The target is the glycosyltransferase subfamily 4-like N-terminal domain-containing protein from Pyrococcus furiosus.

The target sequence: MKILAIAPNISRPYLGPAAVVHNTLKGFIKINKELEREDIEITFLSINDKIKSKKLTDNINIIGTKRFPPVTFTGEIQALFVSRKLEKPDLVHSHDLYEIFPWILKKIPTIFTLHGIVWKEKMFTKSLYAKLWYYLYEKRLRAYHKKFTKFVAISP

The starting binder, a 63-residue minibinder: MEFKVTLFFNLKNSSPKLRRKIEMYIVLLAIVEVESDDDKELSKIEYDKENDVATIYYKSKSS

Here is the predicted structure of the unmutated complex.
């Protein structure tokens, strides 16, 4: 099984989802024997990470790409062009919602992992641009996962 | 302290064989998350079959 795993800044993780996926990558390197046993290969696509394509283990490689502003309105189009350059995977596991729609159009099974509390950030921001961004993000998530009705605050 | 990660699935184009391999991948992913953070342990994995959503629960060892 060939997996395409997509996240931002995997090679240079400062905070948030990038740090999680960076640690996930390191963990899979440590358990490469389990990947080989299960016949699993993983390609990590690191968004906004200028690196050359590089094989990390027998079952794991990483590639970089850049996004160009304005991502809010062009992100899916840019993702479409990137997807045309890549070998077709059996599964896409994305932490970047913009990257997932080209693969849905190609009828490839997908997983989306949601990090953080996007709707809580929406509630605290006063910027009109940020409010529009969160509105469009929520609309995209509903398009991806039709049974999702709206974000709900997650609290302890 | 417990926290969670939510996974949304779109598997309508997957075979039963492919779905079993995806389940194994999710198990390996949960194991890797625990091994990558010394302060974290896996509590449980819940799968909502009707909504195609998985929730991975983690617990802090130090709290």
């Amino acid at each position: 099984m060939k997996i395409l795993a997509i996240a931002p800044n995997i090679s240079r993780p400062y905070l948030g989802p990038a740090a999680v996926v960076h640690n996930t990558l390191k963990g899979f390197i440590k358990i490469n024997k389990e990947l080989e046993r299960e016949d699993i290969e993983i390609t990590f696509l690191s968004i906004n990470d200028k690196i050359k394509s590089k094989k990390l283990t027998d079952n794991i490689n990483i590639i970089g790409t850049k996004r160009f502003p304005p991502v809010t309105f062009t992100g899916e189009i840019q993702a479409l062009f990137v997807s045309r350059k890549l070998e077709k995977p059996d599964l896409v596991h994305s932490h970047d919602l913009y990257e997932i729609f080209p693969w849905i159009l190609k009828k490839i099974p997908t997983i989306f992992t949601l990090h953080g509390i996007v709707w809580k950030e929406k509630m605290f921001t006063k910027s009109l641009y940020a409010k529009l961004w969160y509105y469009l993000y929520e609309k995209r998530l509903r398009a991806y996962h039709k049974k999702f009705t709206k974000f709900v605050a997650i609290s302890p | 302290m417990e926290f969670k990660v939510t996974l949304f699935f779109n598997l309508k184009n997957s075979s039963p064989k492919l779905r079993r391999k995806i389940e194994m991948y999710i198990v390996l992913l949960a194991i890797v998350e625990v091994e990558s953070d010394d302060d974290k342990e896996l509590s449980k994995i819940e799968y909502d079959k009707e909504n195609d959503v998985a929730t991975i629960y983690y617990k802090s060892k130090s709290s």

Nothing here was measured in the laboratory; the structures and the effects on binding are all computational predictions.

Step 1 makes two mutations in the starting design, S14T and I22V. The S14T, I22V variant will presumably show predicted binding on par with the running best, so the parent stays as it is. S14 sits in the loop after the binder's first strand and touches the target's P109; I22, on helix 1, rests against the target's L91. T14 and V22 keep those same contacts. Both swaps are small and keep the character of the side chain, which may be why so little changes.

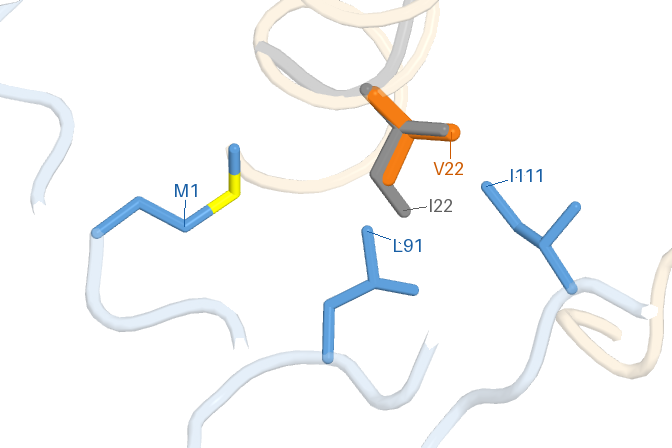
Close-up of I22V near the target's M1, L91 and I111, with the old side chain in gray, the new one in orange and the target's residues in blue. Each close-up shows one of several predicted models, with close polar atoms joined by dashes; a bond that most other predictions lack is treated as absent in the text.

Step 2 makes four mutations: L11S, L28P, V32F and E35S. With L11S, L28P, V32F and E35S, the binder is expected to bind far less tightly, and the parent stays. On helix 1, F32 keeps all of V32's neighbors on the target, T24, G27, F28 and I31, and P28 still reaches I31. But the binder shifts, and its first strand loses the backbone hydrogen bonds from T6 to the target's L114 and from F8 to F112. Proline fits poorly inside a helix, so L28P is a plausible culprit, though nothing here isolates it.

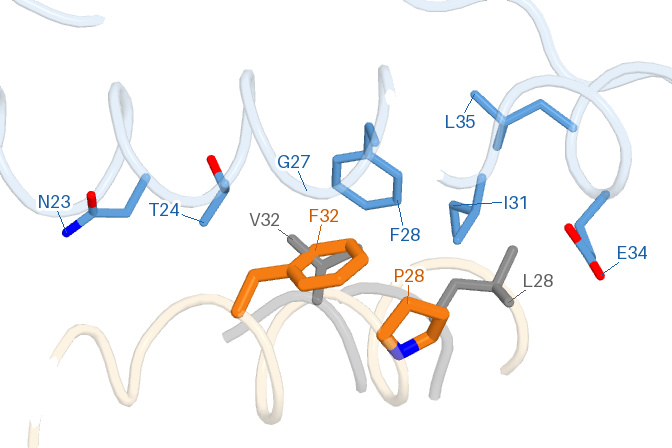
Close-up of V32F and L28P, with the target's N23, T24, G27, F28, I31, E34 and L35.

Step 3 makes V5T, Y25V, L28G and D52Y. This set is likely, relative to the running best, strongly detrimental to binding the target, so the parent holds. Look at Y25, in the middle of helix 1. In the parent it packs against the target's I3, F28, L91, H93 and I111, and hydrogen-bonds to H93. Valine has neither the ring nor the hydroxyl to do that, which probably hurts. The model doesn't settle on a trustworthy placement for this variant, so its new contacts can't be read.

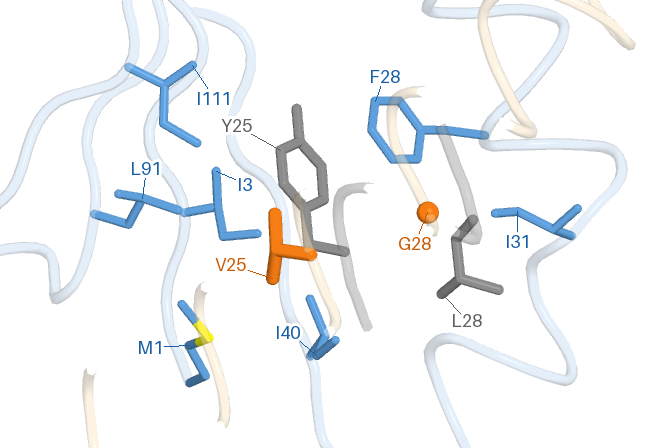
Close-up of Y25V and L28G, with the target's M1, I3, F28, I31, I40, L91 and I111.

Step 4 makes F8W and I22Y. Variant F8W, I22Y is annotated as strongly affinity-lowering in the predictions; the parent is unchanged. F8, on the first strand, packs among the target's F112, L114, Y144, H145 and F148 while its backbone pairs with F112. W8 touches only I111 and F151, and the strand loses its pairing at T6, F8 and N10. Y22 actually gains contacts, with M1, P109 and the backbone of D90. My inference is that tryptophan is too bulky for F8's place, but the two mutations come together.

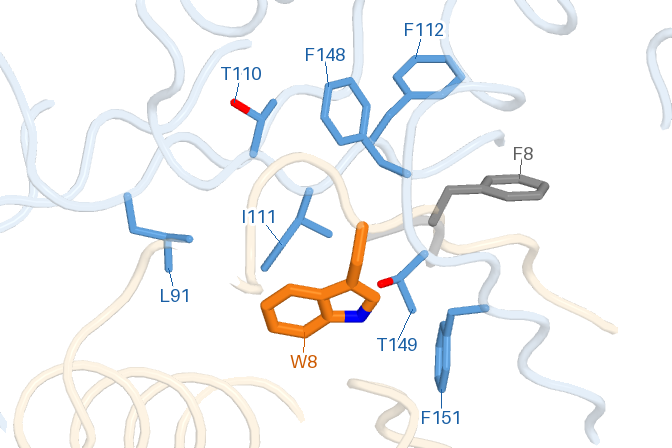
Close-up of F8W, with the target's L91, T110, I111, F112, F148, T149 and F151.

Step 5 makes F8N, Y25F, E35D and N51A. The F8N, Y25F, E35D, N51A variant will presumably show weaker predicted binding than the running best, and we keep the parent. F25 holds every packing contact of Y25 but loses the hydrogen bond to the target's H93. N8 gives up most of F8's aromatic neighbors. A51 keeps the backbone hydrogen bond to H145, yet no longer packs on K147. Putting a small polar side chain where a large greasy one sat is a likely cost, though we can't divide the blame.

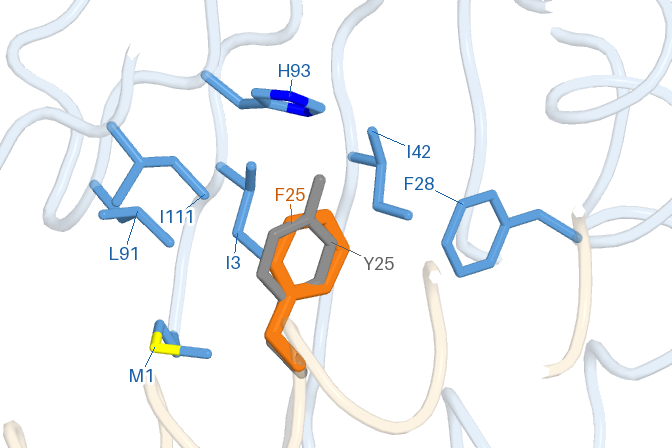
Close-up of Y25F, with the target's M1, I3, F28, I42, L91, H93 and I111.

Step 6 makes L11Y and D52P. With L11Y and D52P, the binder is expected to bind less tightly; the parent stays. L11, in the loop after strand 1, and D52, on strand 3, both make only faint contact in the parent. Y11 now packs on the target's V152, and P52 on T149 and V152. Meanwhile the whole binder shifts and the first strand pairs differently, with V5 instead of T6 bonded to L114. So new contacts at the edge don't appear to repay a disturbed strand.

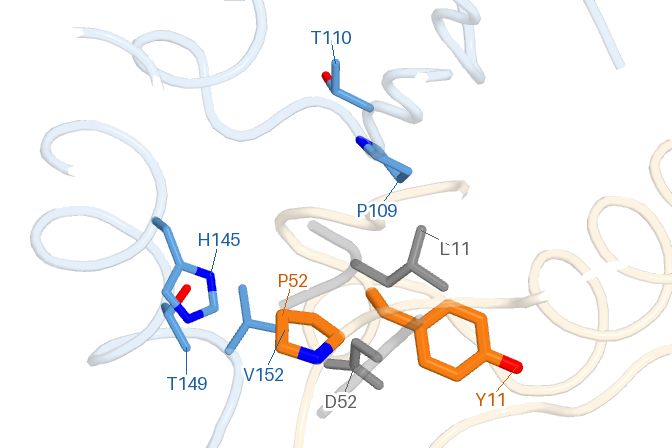
Close-up of D52P and L11Y, with the target's P109, T110, H145, T149 and V152.

Step 7 makes T6I, F8M, Y25W and S36G. This combination is likely, relative to the running best, strongly detrimental to binding the target, so nothing is carried forward. F8 and Y25 are both well-connected residues in the parent, one on the strand, one on the helix. Methionine lacks F8's aromatic ring, and tryptophan is larger than Y25 and lacks its hydroxyl. Either could plausibly hurt, but the predicted placement is too uncertain to show what replaces the old contacts.

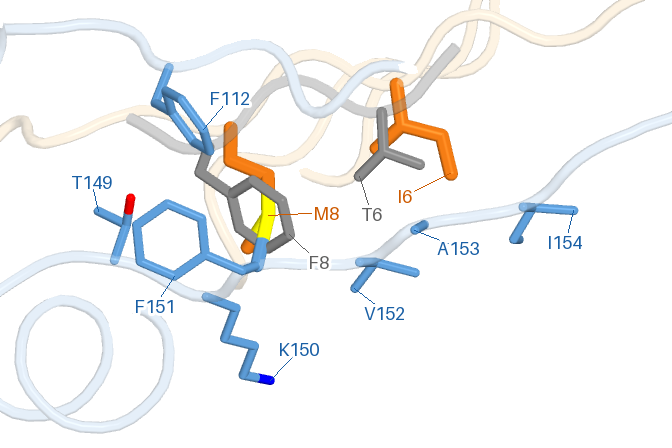
Close-up of F8M and T6I, with the target's F112, T149, K150, F151, V152, A153 and I154.

Step 8 makes F9Y, N10Y, L11I and I22L. Variant F9Y, N10Y, L11I, I22L is annotated as affinity-lowering by the predictions, and the parent remains. Y10, on strand 1, keeps its backbone pairing with the target's T110 and packs on I104, Y144 and F148, where N10 packed only on Y144. However, the neighboring F8 loses both its packing and its backbone hydrogen bond with Y144. A bulky ring at position 10 may crowd F8, though L22 has also left L91 for I111.

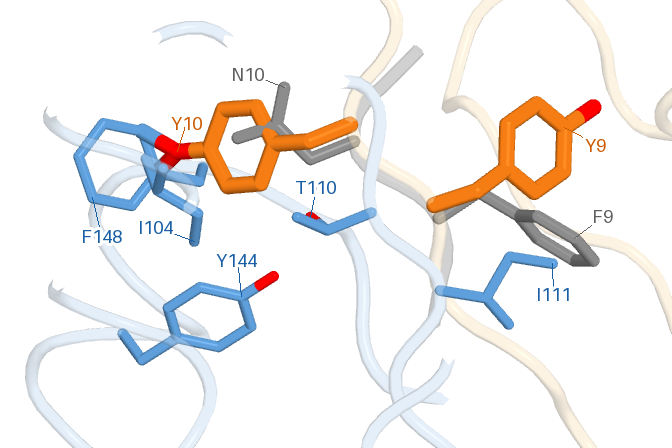
Close-up of N10Y and F9Y, with the target's I104, T110, I111, Y144 and F148.

Step 9 makes L29N and Y47F. The L29N, Y47F variant will presumably show stronger predicted binding than the running best, so both mutations are carried forward and this becomes the parent. N29, on helix 1, still packs on the target's F28, just as L29 did. Position 47, on strand 2, touches nothing on the target before or after. The strand changes its pairing too: V5 now bonds to L114, while the T6 and F8 backbone bonds disappear. These contacts don't really explain the gain, and we can't say which mutation brings it.

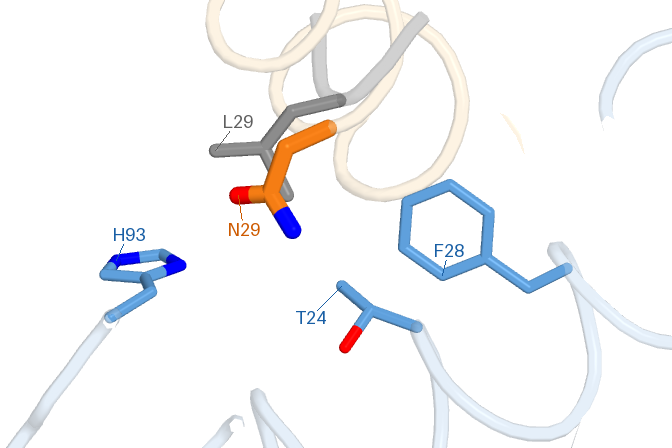
Close-up of L29N, with the target's T24, F28 and H93.

Step 10 makes K4P, F9Y, I26K and E50M on the new parent. With K4P, F9Y, I26K and E50M, the binder is expected to bind far less tightly, and the parent stays. Y9 keeps most of F9's contacts and its backbone pairing with the target's T110. On the helix, I26 packs on I111, but K26 only grazes it. E50's backbone bond to K147 vanishes as well. A charged lysine against a greasy isoleucine is a probable loss, one among several here.

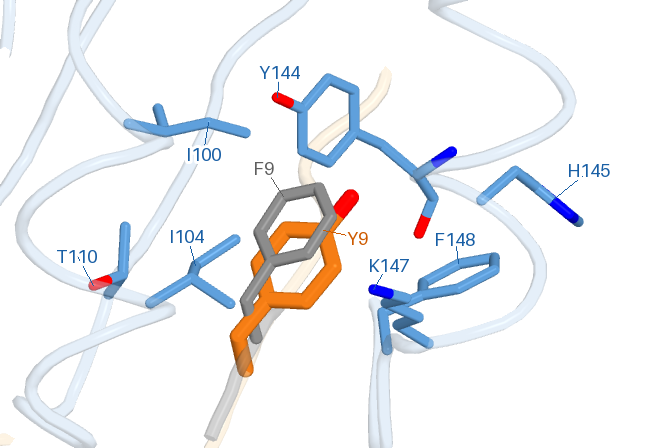
Close-up of F9Y, with the target's I100, I104, T110, Y144, H145, K147 and F148.

Step 11 makes F3H, L18M, I22A and V32T. This set is likely, relative to the running best, detrimental to binding the target; the parent stands. T32 holds the same four neighbors as V32: the target's T24, G27, F28 and I31. A22 is different, with only a glancing touch on L91 where I22 packed properly, and H3 loses F3's contact with P156. Alanine is probably too short to fill I22's place, but four mutations move at once.

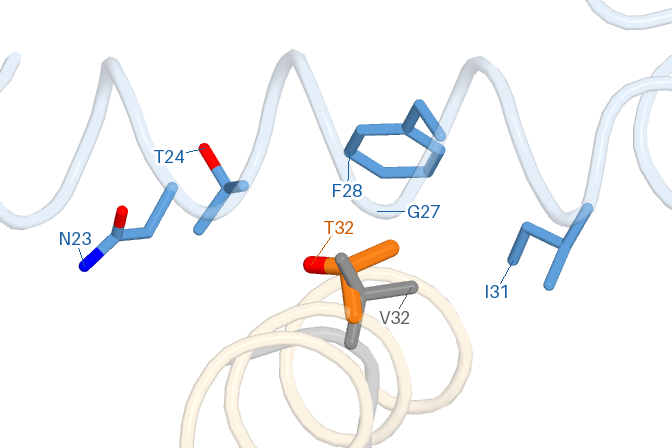
Close-up of V32T, with the target's N23, T24, G27, F28 and I31.

Step 12 makes F8K, K21N, S36T and D52T. Variant F8K, K21N, S36T, D52T is annotated as strongly affinity-lowering, again a prediction, and the parent is kept. F8 here packs on the target's I111, with a backbone bond to H145. K8 has only a slight touch on T149. N21 loses K21's hydrogen bond to the backbone of E38, T52 loses D52's backbone bond to H145, and the binder shifts. A charge in place of F8's greasy ring likely contributes.

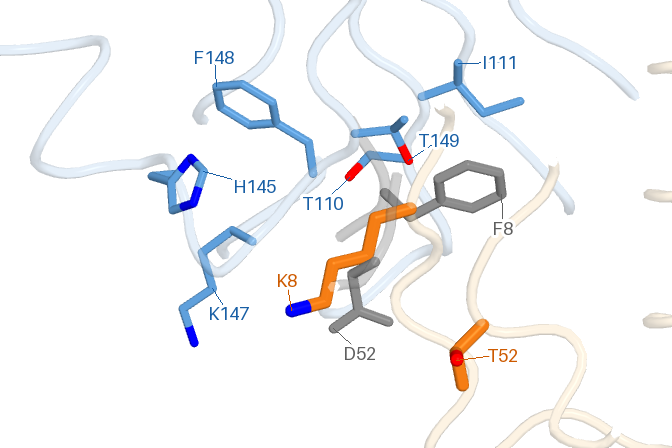
Close-up of F8K and D52T, with the target's T110, I111, H145, K147, F148 and T149.

Step 13 makes M24K, V32A, E35A and S36G, all on helix 1. The M24K, V32A, E35A, S36G variant will presumably show stronger predicted binding than the running best, so all four are carried forward into a new parent. K24 forms a salt bridge with the target's E38, where M24 merely packed. A32 touches less than V32, keeping G27 and F28, and G36 touches its surroundings only lightly. The first strand regains its T6 to L114 and F8 to F112 pairing. Opposite charges at K24 and E38 are a sensible partial reason, but the credit belongs to the group.

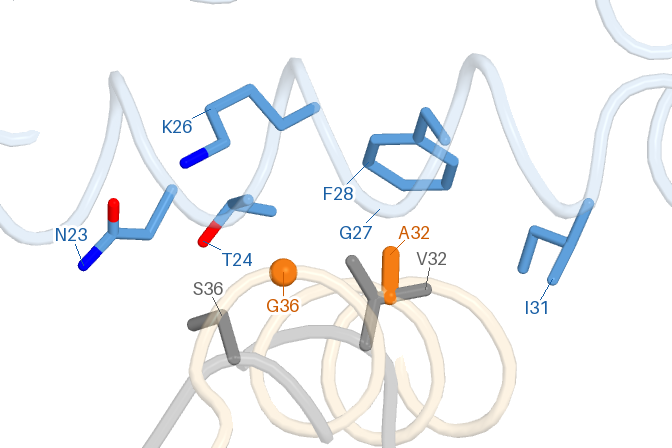
Close-up of V32A and S36G, with the target's N23, T24, K26, G27, F28 and I31.

Step 14 makes L7V, N10E, A32V and D37S. With L7V, N10E, A32V and D37S, the binder is expected to bind far less tightly; the parent holds. V32 recovers contacts with the target's T24 and I31, yet that doesn't rescue the set. E10 loses N10's backbone pairing with T110 and its side-chain bond to the backbone of Y144. V7 barely meets I111, and S37 drops D37's contact with N23. The lost strand contacts probably matter.

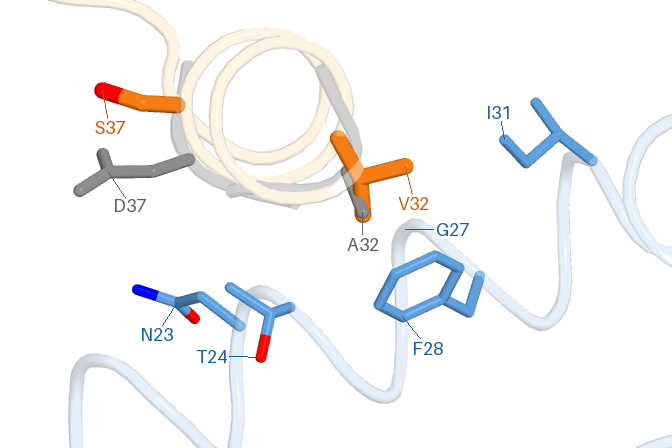
Close-up of A32V and D37S, with the target's N23, T24, G27, F28 and I31.

Step 15 makes F9M and L28Y. This pair is likely, relative to the running best, neutral for binding the target, so the parent is unchanged. M9 still packs on the target's I111. Y28, on helix 1, keeps L28's packing on E34 and E38 and adds a hydrogen bond to E38. Both positions keep sizable side chains and their old contacts, which may explain the level result.

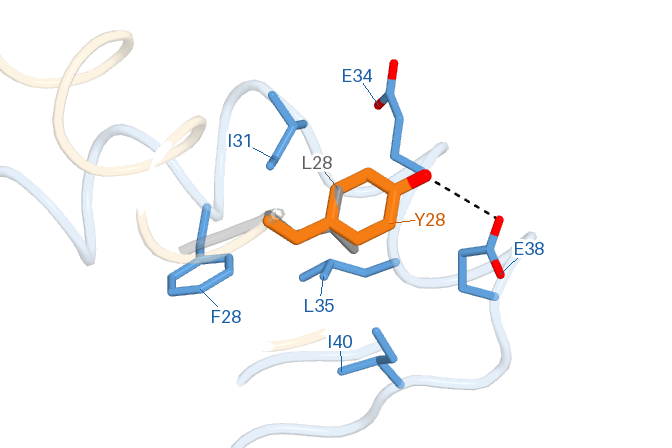
Close-up of L28Y, with the target's F28, I31, E34, L35, E38 and I40.

Step 16 makes N10G, N29H, A32V and D37S. Variant N10G, N29H, A32V, D37S is annotated as affinity-lowering in the computed ranking, and we keep the parent. H29 reaches more of the target than N29 does, touching T24 and H93 besides F28, and V32 again adds T24 and I31. But G10 has no side chain to reach Y144, its backbone pairing with T110 is gone, and the binder shifts. Losing N10 is a likely part of the cost.

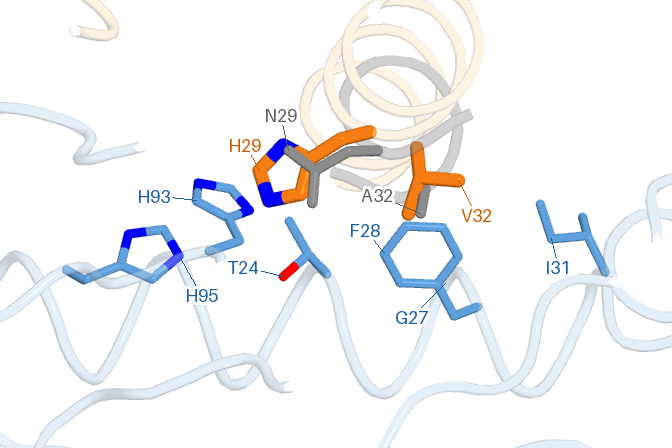
Close-up of A32V and N29H, with the target's T24, G27, F28, I31, H93 and H95.

Step 17 makes L18F and K24R. The L18F, K24R variant will presumably show predicted binding on par with the running best, so the parent stays. F18, near the start of helix 1, keeps L18's contact with the target's M1 and adds D90 and P109. R24 preserves the salt bridge with E38, as its matching positive charge would suggest. Against that, N13 and S14 in the nearby loop lose their packing on K107 and P109.

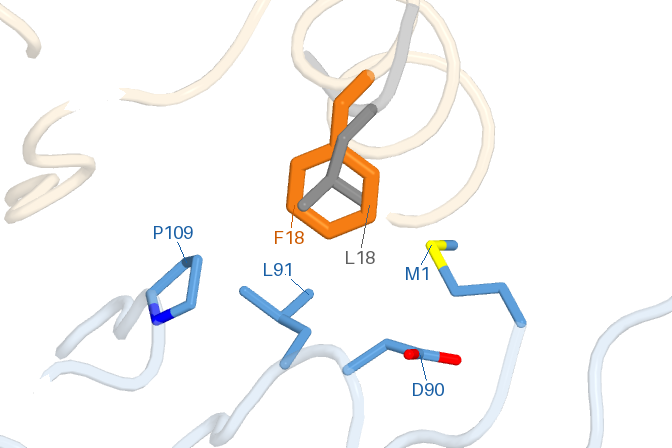
Close-up of L18F, with the target's M1, D90, L91 and P109.

Step 18 makes L28A, A32V, E50D and N51H. With L28A, A32V, E50D and N51H, the binder is expected to bind far less tightly, and the parent remains. D50 gains a salt bridge with the target's K147, but H51 loses all of N51's contacts: hydrogen bonds to H145 and K147, and packing on K147 and F151. A28 is too short to hold L28's contacts with E34 and E38. Those losses plausibly outweigh the new salt bridge.

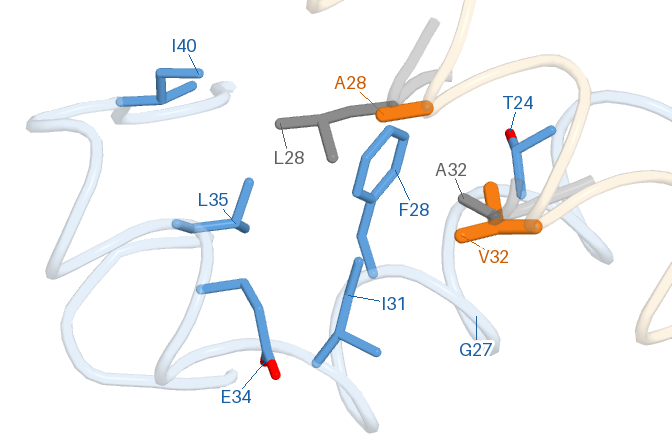
Close-up of A32V and L28A, with the target's T24, G27, F28, I31, E34, L35 and I40.

So the overall best is the design from step 13, carrying L29N, Y47F, M24K, V32A, E35A and S36G. It is predicted to bind far better than the starting design.

The final binder sequence: MEFKVTLFFNLKNSSPKLRRKIEKYIVLNAIAEVAGDDDKELSKIEFDKENDVATIYYKSKSS

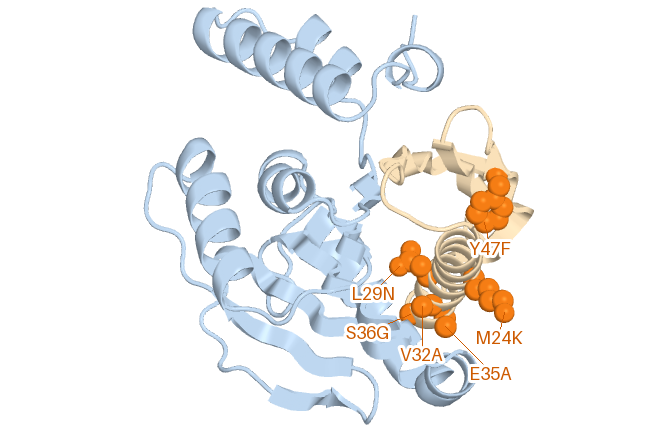
The whole final complex, with the target in pale blue, the binder in pale orange and the side chains that differ from the start as orange spheres.

What does this target want from a binder, as far as the predictions go? First, a strand that pairs with the target's own strand and the loop beyond it, at T110, F112 and L114, through the binder's N10, F8 and T6. Position 8 favors phenylalanine: tryptophan, asparagine, methionine and lysine all sit in weaker-ranked sets. Position 10 favors asparagine over tyrosine, glutamate or glycine.

On helix 1, Y25 looks best left alone, offering a ring for the greasy patch and a hydroxyl within reach of H93; valine, phenylalanine and tryptophan all appear in losing sets. Position 22 wants a mid-sized greasy residue against L91. Valine is tolerated, while alanine, leucine and tyrosine come with losses. Position 24 seems to want a positive charge facing E38, and lysine or arginine will do. Position 28 accepts leucine or tyrosine, but proline, glycine and alanine all accompany large losses. At position 32, the predictions lean toward small alanine, even though valine makes more contacts. In the loop before strand 3, N51 seems worth keeping.

Avoid putting charge or small polar groups where F8 sits, and don't count contacts as if each were a gain. Most of these mutations were tried in groups, so treat each preference as a lead to test alone.